# Nanobody mutations at a strand-and-helix surface of FliH

The surface this nanobody covers on the flagellar assembly protein FliH, from Paludibaculum, combines exposed strands, adjoining loops and a highly charged helix.

Target sequence, possibly one domain of the protein: MSFKAMASRIRPAGAELLLPVVEWPRVGDPVAKPEVLPGRPQEAHSQAAPPQSAPPQSVEKQKAEIQRMVDQQVQARLQSERQESFRQGEAAGRQKAAAETEAVVERMARSIEETAGMKGRLRRQAERDVVALALAMARRVLRRQIVIDEEALLGLVKAAFENVSLREVTEVRVHPQFVARLQGHLSRIGAPEAIRIQGDPGLEIGGVIVETGRGSLDASIDTQMDEIARGLSDALTLREGAA

Starting nanobody: QVQLQESGGGLVQAGGSLRLSCAASGNISSIYAMGWYRQAPGKERELVASITNKGYGNYADSVKGRFTISRDNAKNTVYLQMNSLKPEDTAVYYCAAQKRSRSMFYSYEPEAYDYWGQGTQVTVSS

The predicted pose of the binder on its target:
Amino acid sequence: MSFKAMASRIRPAGAELLLPVVEWPRVGDPVAKPEVLPGRPQEAHSQAAPPQSAPPQSVEKQKAEIQRMVDQQVQARLQSERQESFRQGEAAGRQKAAAETEAVVERMARSIEETAGMKGRLRRQAERDVVALALAMARRVLRRQIVIDEEALLGLVKAAFENVSLREVTEVRVHPQFVARLQGHLSRIGAPEAIRIQGDPGLEIGGVIVETGRGSLDASIDTQMDEIARGLSDALTLREGAA
Amino acid sequence: QVQLQESGGGLVQAGGSLRLSCAASGNISSIYAMGWYRQAPGKERELVASITNKGYGNYADSVKGRFTISRDNAKNTVYLQMNSLKPEDTAVYYCAAQKRSRSMFYSYEPEAYDYWGQGTQVTVSS
């Protein structure tokens, strides 16, 4: 009897199923506990068994009757063992299938959760990318405008002065190429002569720093764009948190 | 929160040089400017130099030409190169950082700085 072959579990006239787990012969042995009753040494002294003087036909009938009883007992035990083995196999199969199903369901749930969030993540990333691209283009356009039209820088300085008191301004730092133009502009508008204009070669073309005694105002194009970018990023984050 | 770690202080002879470092960690994107203050015994804390996240530096008049502030954005570290040191430069040097302001105005007052290091001693012997 081959264990691996569950298909061979058809009841043979003599299979232990499986036989070898038990001591079973395996099958092979079928064998019932022949001694379902272990014999005691019989006090054979009562051996006189008069019934033994019965005709041989009577002995044959006794053997046949005993054989039928053994067969019935074997069949009942085999049925009981089959039923128990089937129930155990069914329970083990259900446990294994349930565990495998649970693992699959868990993986599917995780995948569904990731997929469900993917559209929102892609949209948020695209929004950030579009904002970053727009700001990069704006920086490029604004820097080009200052190169080709120095009046654009004067506008930047003028807007910066709206945020501070001119009396407090001690110095304006710009790229050296704009110093003369800015000096001329401030003279024409009557700005206080105490305001010094300093060329700072470390500044980029759109760099404008307005110094006061108490601090500085950074009106540079790049700094203003950075603050706009962060303000937009904060607004996007608040909307995502509120959604 | 931002944490600032200073290093590089010590004893040096007059005319010598030192380089201070300040490494920032934490929410660094919230910081616009970092700088150095110093406090000599019996004196008020004074600005030495500051540098913006774009690399624009500002210096106290007493150190212009001798000190250079610089920034390594990849390491989030600010350096103060101090050359031609004088005995009056002896002080505890503090790294400090100021958050971004929507007004884009950045005060030089110590009260406007949001984060401070623990300080490093610089001593210049005559």

Residues are numbered sequentially along each chain, without an antibody numbering scheme. All structures, and all gains, losses and ties in binding, are computational estimates rather than measurements.

At the start, binder residues 104 to 108 in CDR3 run along target residues 214 to 218, pairing backbone to backbone. CDR2 reaches target Leu203, Ile209 and Asp226, while CDR1 meets target Asp218. Each trial mutates the working design, meaning the best binder so far, and is compared with it.

## Trial 1: arginine 100 to aspartate

How would this CDR3 mutation change predicted engagement with the target?

Result: It weakens predicted engagement, so the starting design stays. Binder Arg100 rests against target Arg230 despite their like charges, and aspartate forms a salt bridge there instead. However, binder Tyr32 loses its hydrogen bond to target Asp218, Met104 leaves target Thr223 and Glu227, and binder Arg102 moves against Arg230. These changes may outweigh the new charge pair.

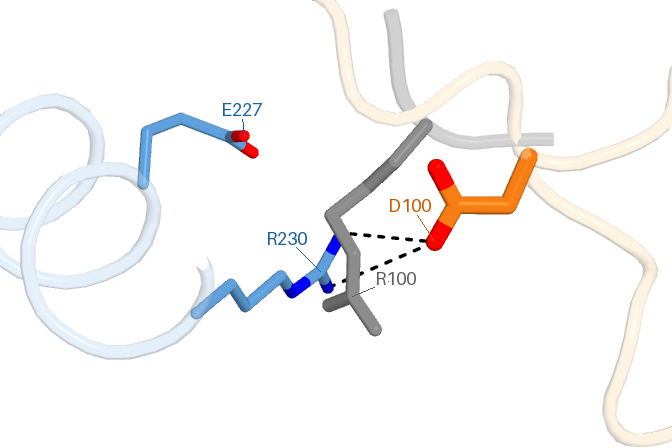
Arginine 100 to aspartate near target Glu227 and Arg230, with the old side chain gray, the new one orange and target residues blue. Each close-up shows one of several predicted models, with close polar atoms joined by dashes; some don't hold up in repeat predictions, and the text doesn't count them.

## Trial 2: tyrosine 108 to histidine

Which is predicted to bind more tightly, this CDR3 variant or the working design?

Result: The variant, which becomes the working design. Histidine keeps tyrosine's hydrogen bond to target Glu211 and its backbone bond to Arg214. It gives up packing against Arg214 but adds a hydrogen bond to target Ser216. A compact ring with two polar nitrogens seems to suit these neighboring strands.

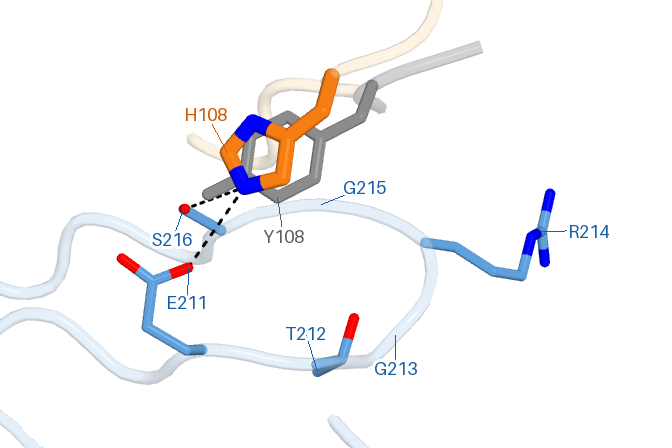
Tyrosine 108 to histidine beside target Glu211, Arg214 and Ser216.

## Trial 3: tyrosine 56 to arginine, arginine 102 to glycine

Is this pair expected to bind less well than the working design?

Result: Yes, far weaker binding is predicted, and both are dropped. In CDR2, Arg56 keeps tyrosine's contact with target Leu203 and Ile209 and bridges to target Asp218, but binder Tyr32 loses Asp218. In CDR3, glycine removes the salt bridge to target Asp234. Either mutation could be responsible.

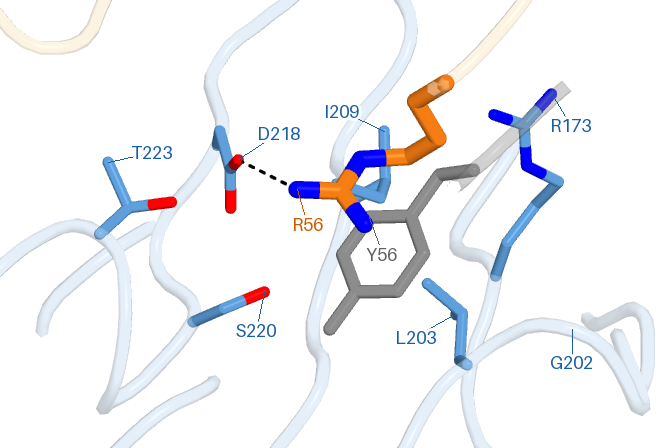
Tyrosine 56 to arginine near target Leu203, Ile209 and Asp218.

## Trial 4: lysine 54 to arginine

Up, down or flat: predicted binding after this CDR2 mutation?

Result: About flat, so lysine stays. Lysine bridges to target Asp226 and lies near Arg139. Arginine adds salt bridges to target Glu204 and Asp222 but also approaches Arg143, so the added attraction and repulsion may cancel.

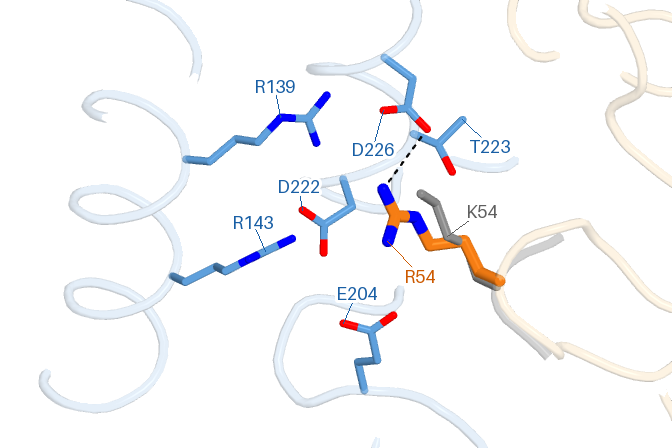
Lysine 54 to arginine among target Arg139, Arg143, Glu204, Asp222 and Asp226.

## Trial 5: asparagine 53 to aspartate, arginine 100 to lysine

What would these mutations do to modelled engagement?

Result: They greatly weaken it in the model and are dropped. In CDR2, Asn53 only grazes target Asp226, and aspartate, plausibly repelled, makes no lasting contact. Arg100 in the working design bridges to target Glu227 and lies against Arg230, whereas lysine loses the bridge and merely brushes Arg230. The two effects cannot be separated.

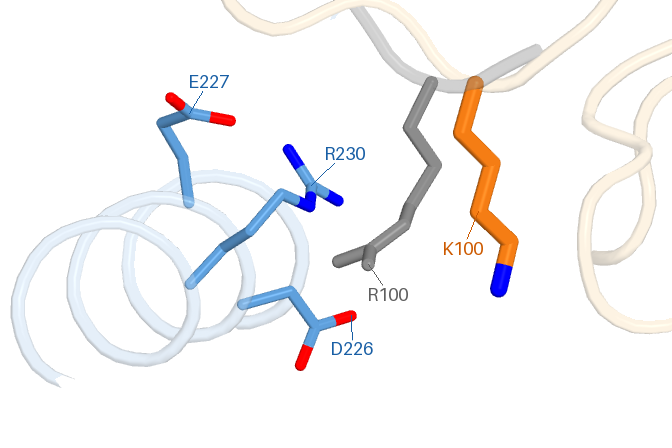
Arginine 100 to lysine near target Glu227 and Arg230.

## Trial 6: asparagine 53 to tyrosine, lysine 54 to arginine

Is the tighter predicted binder this variant or the working design?

Result: The variant, and both mutations carry forward alongside His108. Tyr53 turns a glancing contact with target Asp226 into packing and a hydrogen bond. Arg54 repeats its contacts from trial 4. Since it makes little difference alone, the gain probably comes from tyrosine, though the two may cooperate.

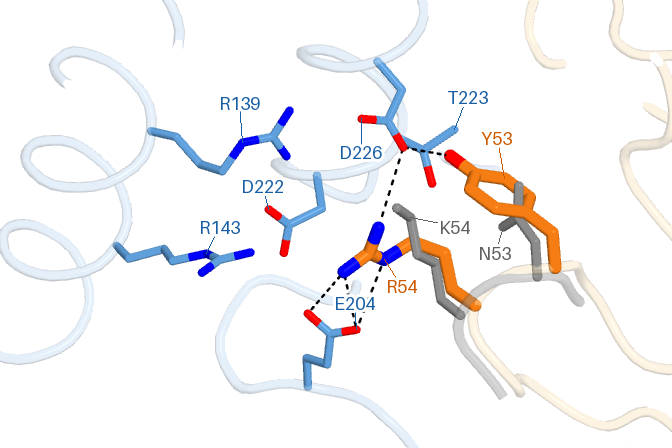
Asparagine 53 to tyrosine and lysine 54 to arginine near target Glu204, Asp222 and Asp226.

## Trial 7: tyrosine 53 to glutamine

Is weaker binding predicted for this mutation?

Result: Yes, weaker binding is predicted, and tyrosine stays. Glutamine can donate hydrogen bonds, yet it loses both the bond and the packing at target Asp226. Polarity alone seems insufficient without tyrosine's reach and rigid ring.

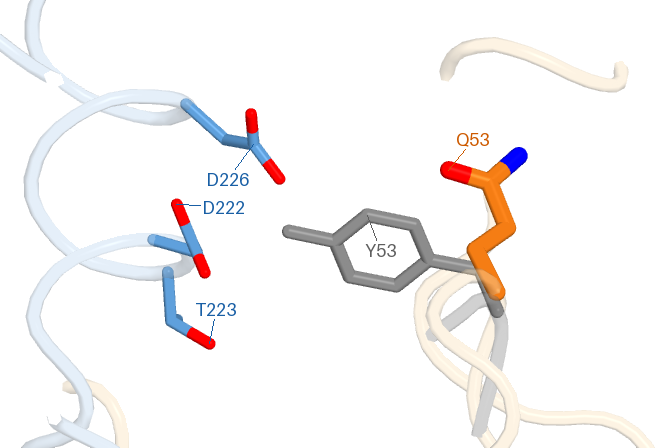
Tyrosine 53 to glutamine near target Asp222, Thr223 and Asp226.

## Trial 8: tyrosine 53 to valine, serine 107 to arginine

Does predicted binding go up, go down or stay flat?

Result: The prediction goes down, and neither is kept. Valine, short and nonpolar, loses target Asp226. In CDR3, Ser107 hydrogen bonds to the backbone of target Arg214, while arginine only skims Arg214 and Gly215. Both losses could contribute.

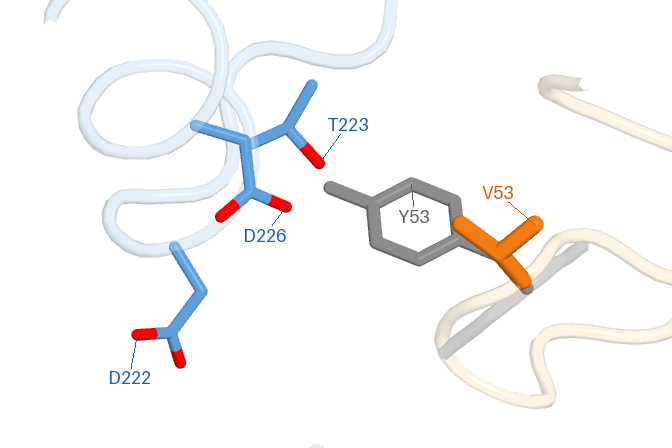
Tyrosine 53 to valine near target Asp222, Thr223 and Asp226.

## Trial 9: tyrosine 32 to arginine, arginine 102 to glycine

How would this pair alter predicted engagement?

Result: Predicted engagement weakens, so both are dropped. Tyr32 in CDR1 contacts and hydrogen bonds to target Asp218; arginine finds no stable partner despite its complementary charge. Glycine again removes the bridge to target Asp234, and binder His108 loses its bond to target Glu211. Neither mutation is tested alone.

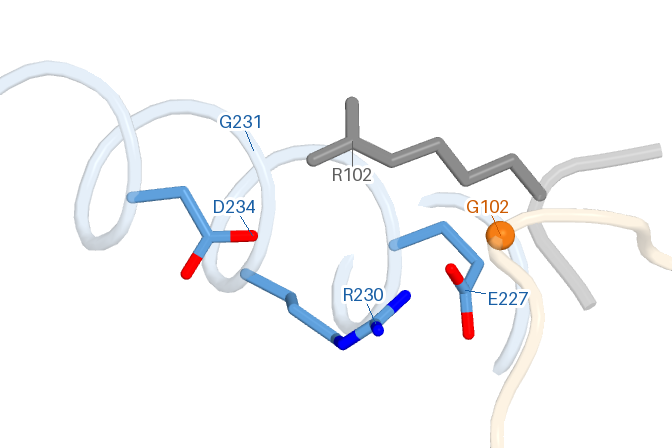
Arginine 102 to glycine near target Glu227, Arg230 and Asp234.

## Trial 10: tyrosine 53 to tryptophan

Which binds more tightly in the model, the tryptophan variant or the working design?

Result: The working design, by a wide predicted margin, and it stays. Tryptophan still lies against target Asp226 but makes no hydrogen bond to it, suggesting that tyrosine's hydroxyl matters. Glutamine loses that bond too at a smaller cost, so tryptophan's bulk may add a penalty.

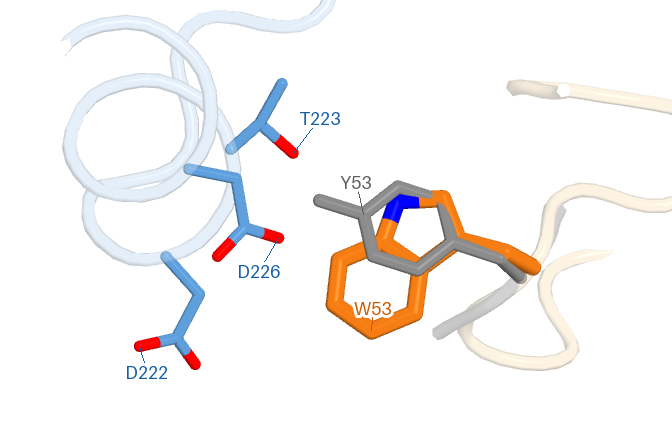
Tyrosine 53 to tryptophan near target Asp222, Thr223 and Asp226.

## Trial 11: tyrosine 106 to phenylalanine

Is poorer binding expected after this CDR3 mutation?

Result: Yes, much poorer binding is expected, and tyrosine stays. Both residues make the same backbone bond to target Ser216. Binder Tyr56 slips off target Gly207, but that also happens in milder setbacks. The contacts do not explain so large a drop.

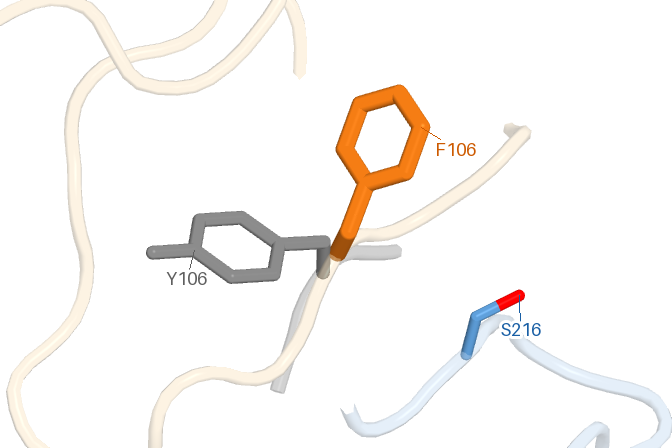
Tyrosine 106 to phenylalanine beside target Ser216.

## Trial 12: arginine 54 to histidine, arginine 100 to tyrosine

Up, down or flat: computed binding with these mutations?

Result: Down in the computation, and neither is kept. His54 hydrogen bonds to target Asp226 but lacks arginine's salt bridges. Tyr100 spreads along the helix and also bonds to Asp226, giving up the bridge to target Glu227. Binder Tyr53 loses Asp226. The new contacts seem a poor exchange for the old.

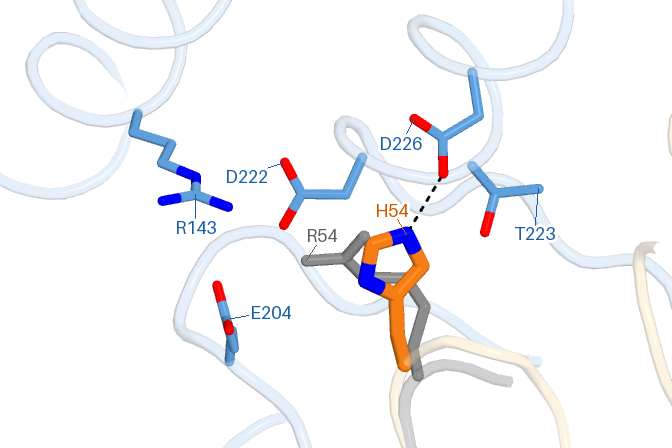
Arginine 54 to histidine near target Glu204, Asp222 and Asp226.

## Trial 13: tyrosine 56 to phenylalanine, tyrosine 106 to valine

How would modelled engagement respond to this pair?

Result: It weakens sharply in the model, and both are dropped. Phe56 keeps target Leu203 and Ile209 but trades Glu204 and Gly207 for Asp218, which binder Tyr32 loses. Val106 retains the backbone bond to target Ser216. Replacing Tyr106 is costly alone in trial 11, so Phe56 need not be the cause.

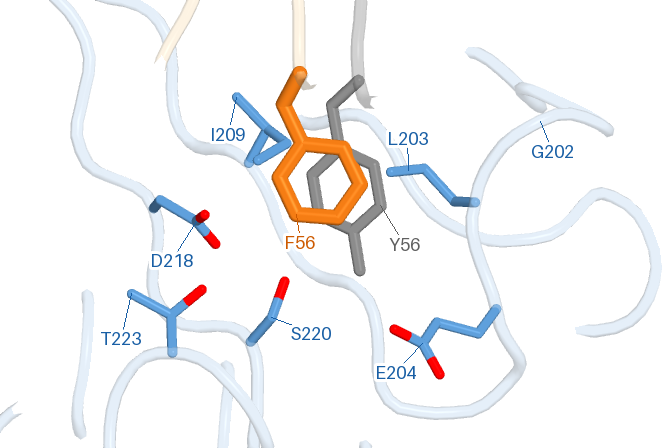
Tyrosine 56 to phenylalanine near target Leu203, Glu204, Ile209 and Asp218.

## Trial 14: tyrosine 56 to arginine, histidine 108 to glycine

Does the prediction favor this variant or the working design?

Result: It strongly favors the working design, which stays. The variant cannot be placed reliably on the target, so its contacts are unknown. Removing both the ring against target Leu203 and Ile209 and the side-chain bonds to Glu211 and Ser216 plausibly loosens separate anchors at once.

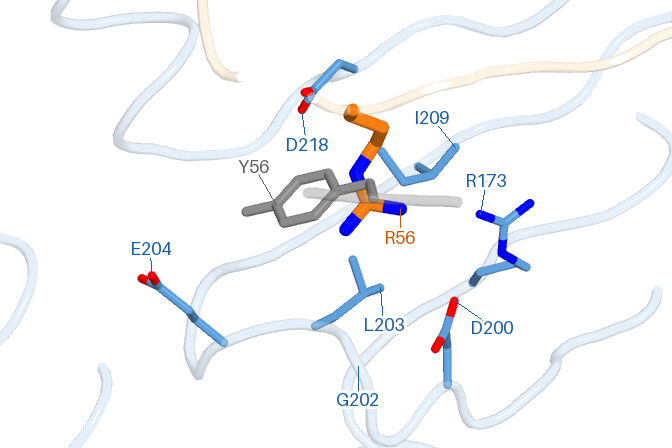
Tyrosine 56 to arginine near target Leu203, Glu204 and Ile209.

## Trial 15: glycine 57 to glutamine

Is weaker binding predicted after this CDR2 mutation?

Result: No, comparable binding is predicted, and glycine stays. Both residues hydrogen bond to target Arg173 through their backbone, which probably explains why the added side chain matters little.

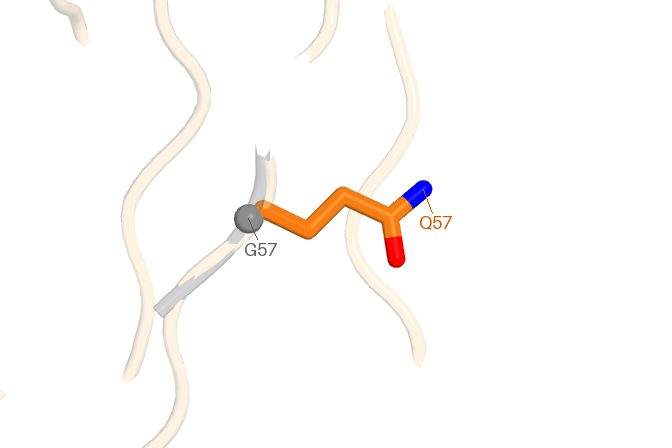
Glycine 57 to glutamine, with no target residue close enough to be drawn.

## The final design

The best design comes from trial 6 and carries asparagine 53 to tyrosine, lysine 54 to arginine and tyrosine 108 to histidine. It is predicted to bind far better than the start, with moderate confidence in the modelled interface.

Final nanobody: QVQLQESGGGLVQAGGSLRLSCAASGNISSIYAMGWYRQAPGKERELVASITYRGYGNYADSVKGRFTISRDNAKNTVYLQMNSLKPEDTAVYYCAAQKRSRSMFYSHEPEAYDYWGQGTQVTVSS

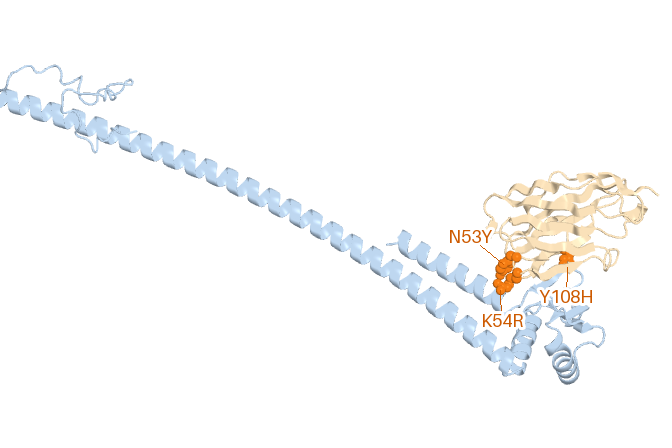
The whole final complex, with the target pale blue, the binder pale orange and side chains that differ from the start as orange spheres.

## What this target wants from a binder

Along the target's strands, the predictions favor CDR3 backbone pairing, with Met104 and Phe105 providing packing, though neither is varied here. They favor histidine at 108 to bond with target Glu211 and Ser216, and tyrosine at 106 for reasons that remain unclear.

On the helix, they favor tyrosine at 53, offering a ring and a hydroxyl to target Asp226. Position 54 takes lysine or arginine about equally, and Arg100 and Arg102 pair with target Glu227 and Asp234. Binder Tyr32, Tyr56, Arg102 and Ser107 appear worth keeping, although each is changed only alongside another mutation. Position 57 tolerates glutamine.

The predictions argue against aspartate at 100, glutamine or tryptophan at 53, and phenylalanine at 106. They also caution against chasing salt bridges one at a time, since a new charge pair can come with nearby repulsion or the loss of established contacts.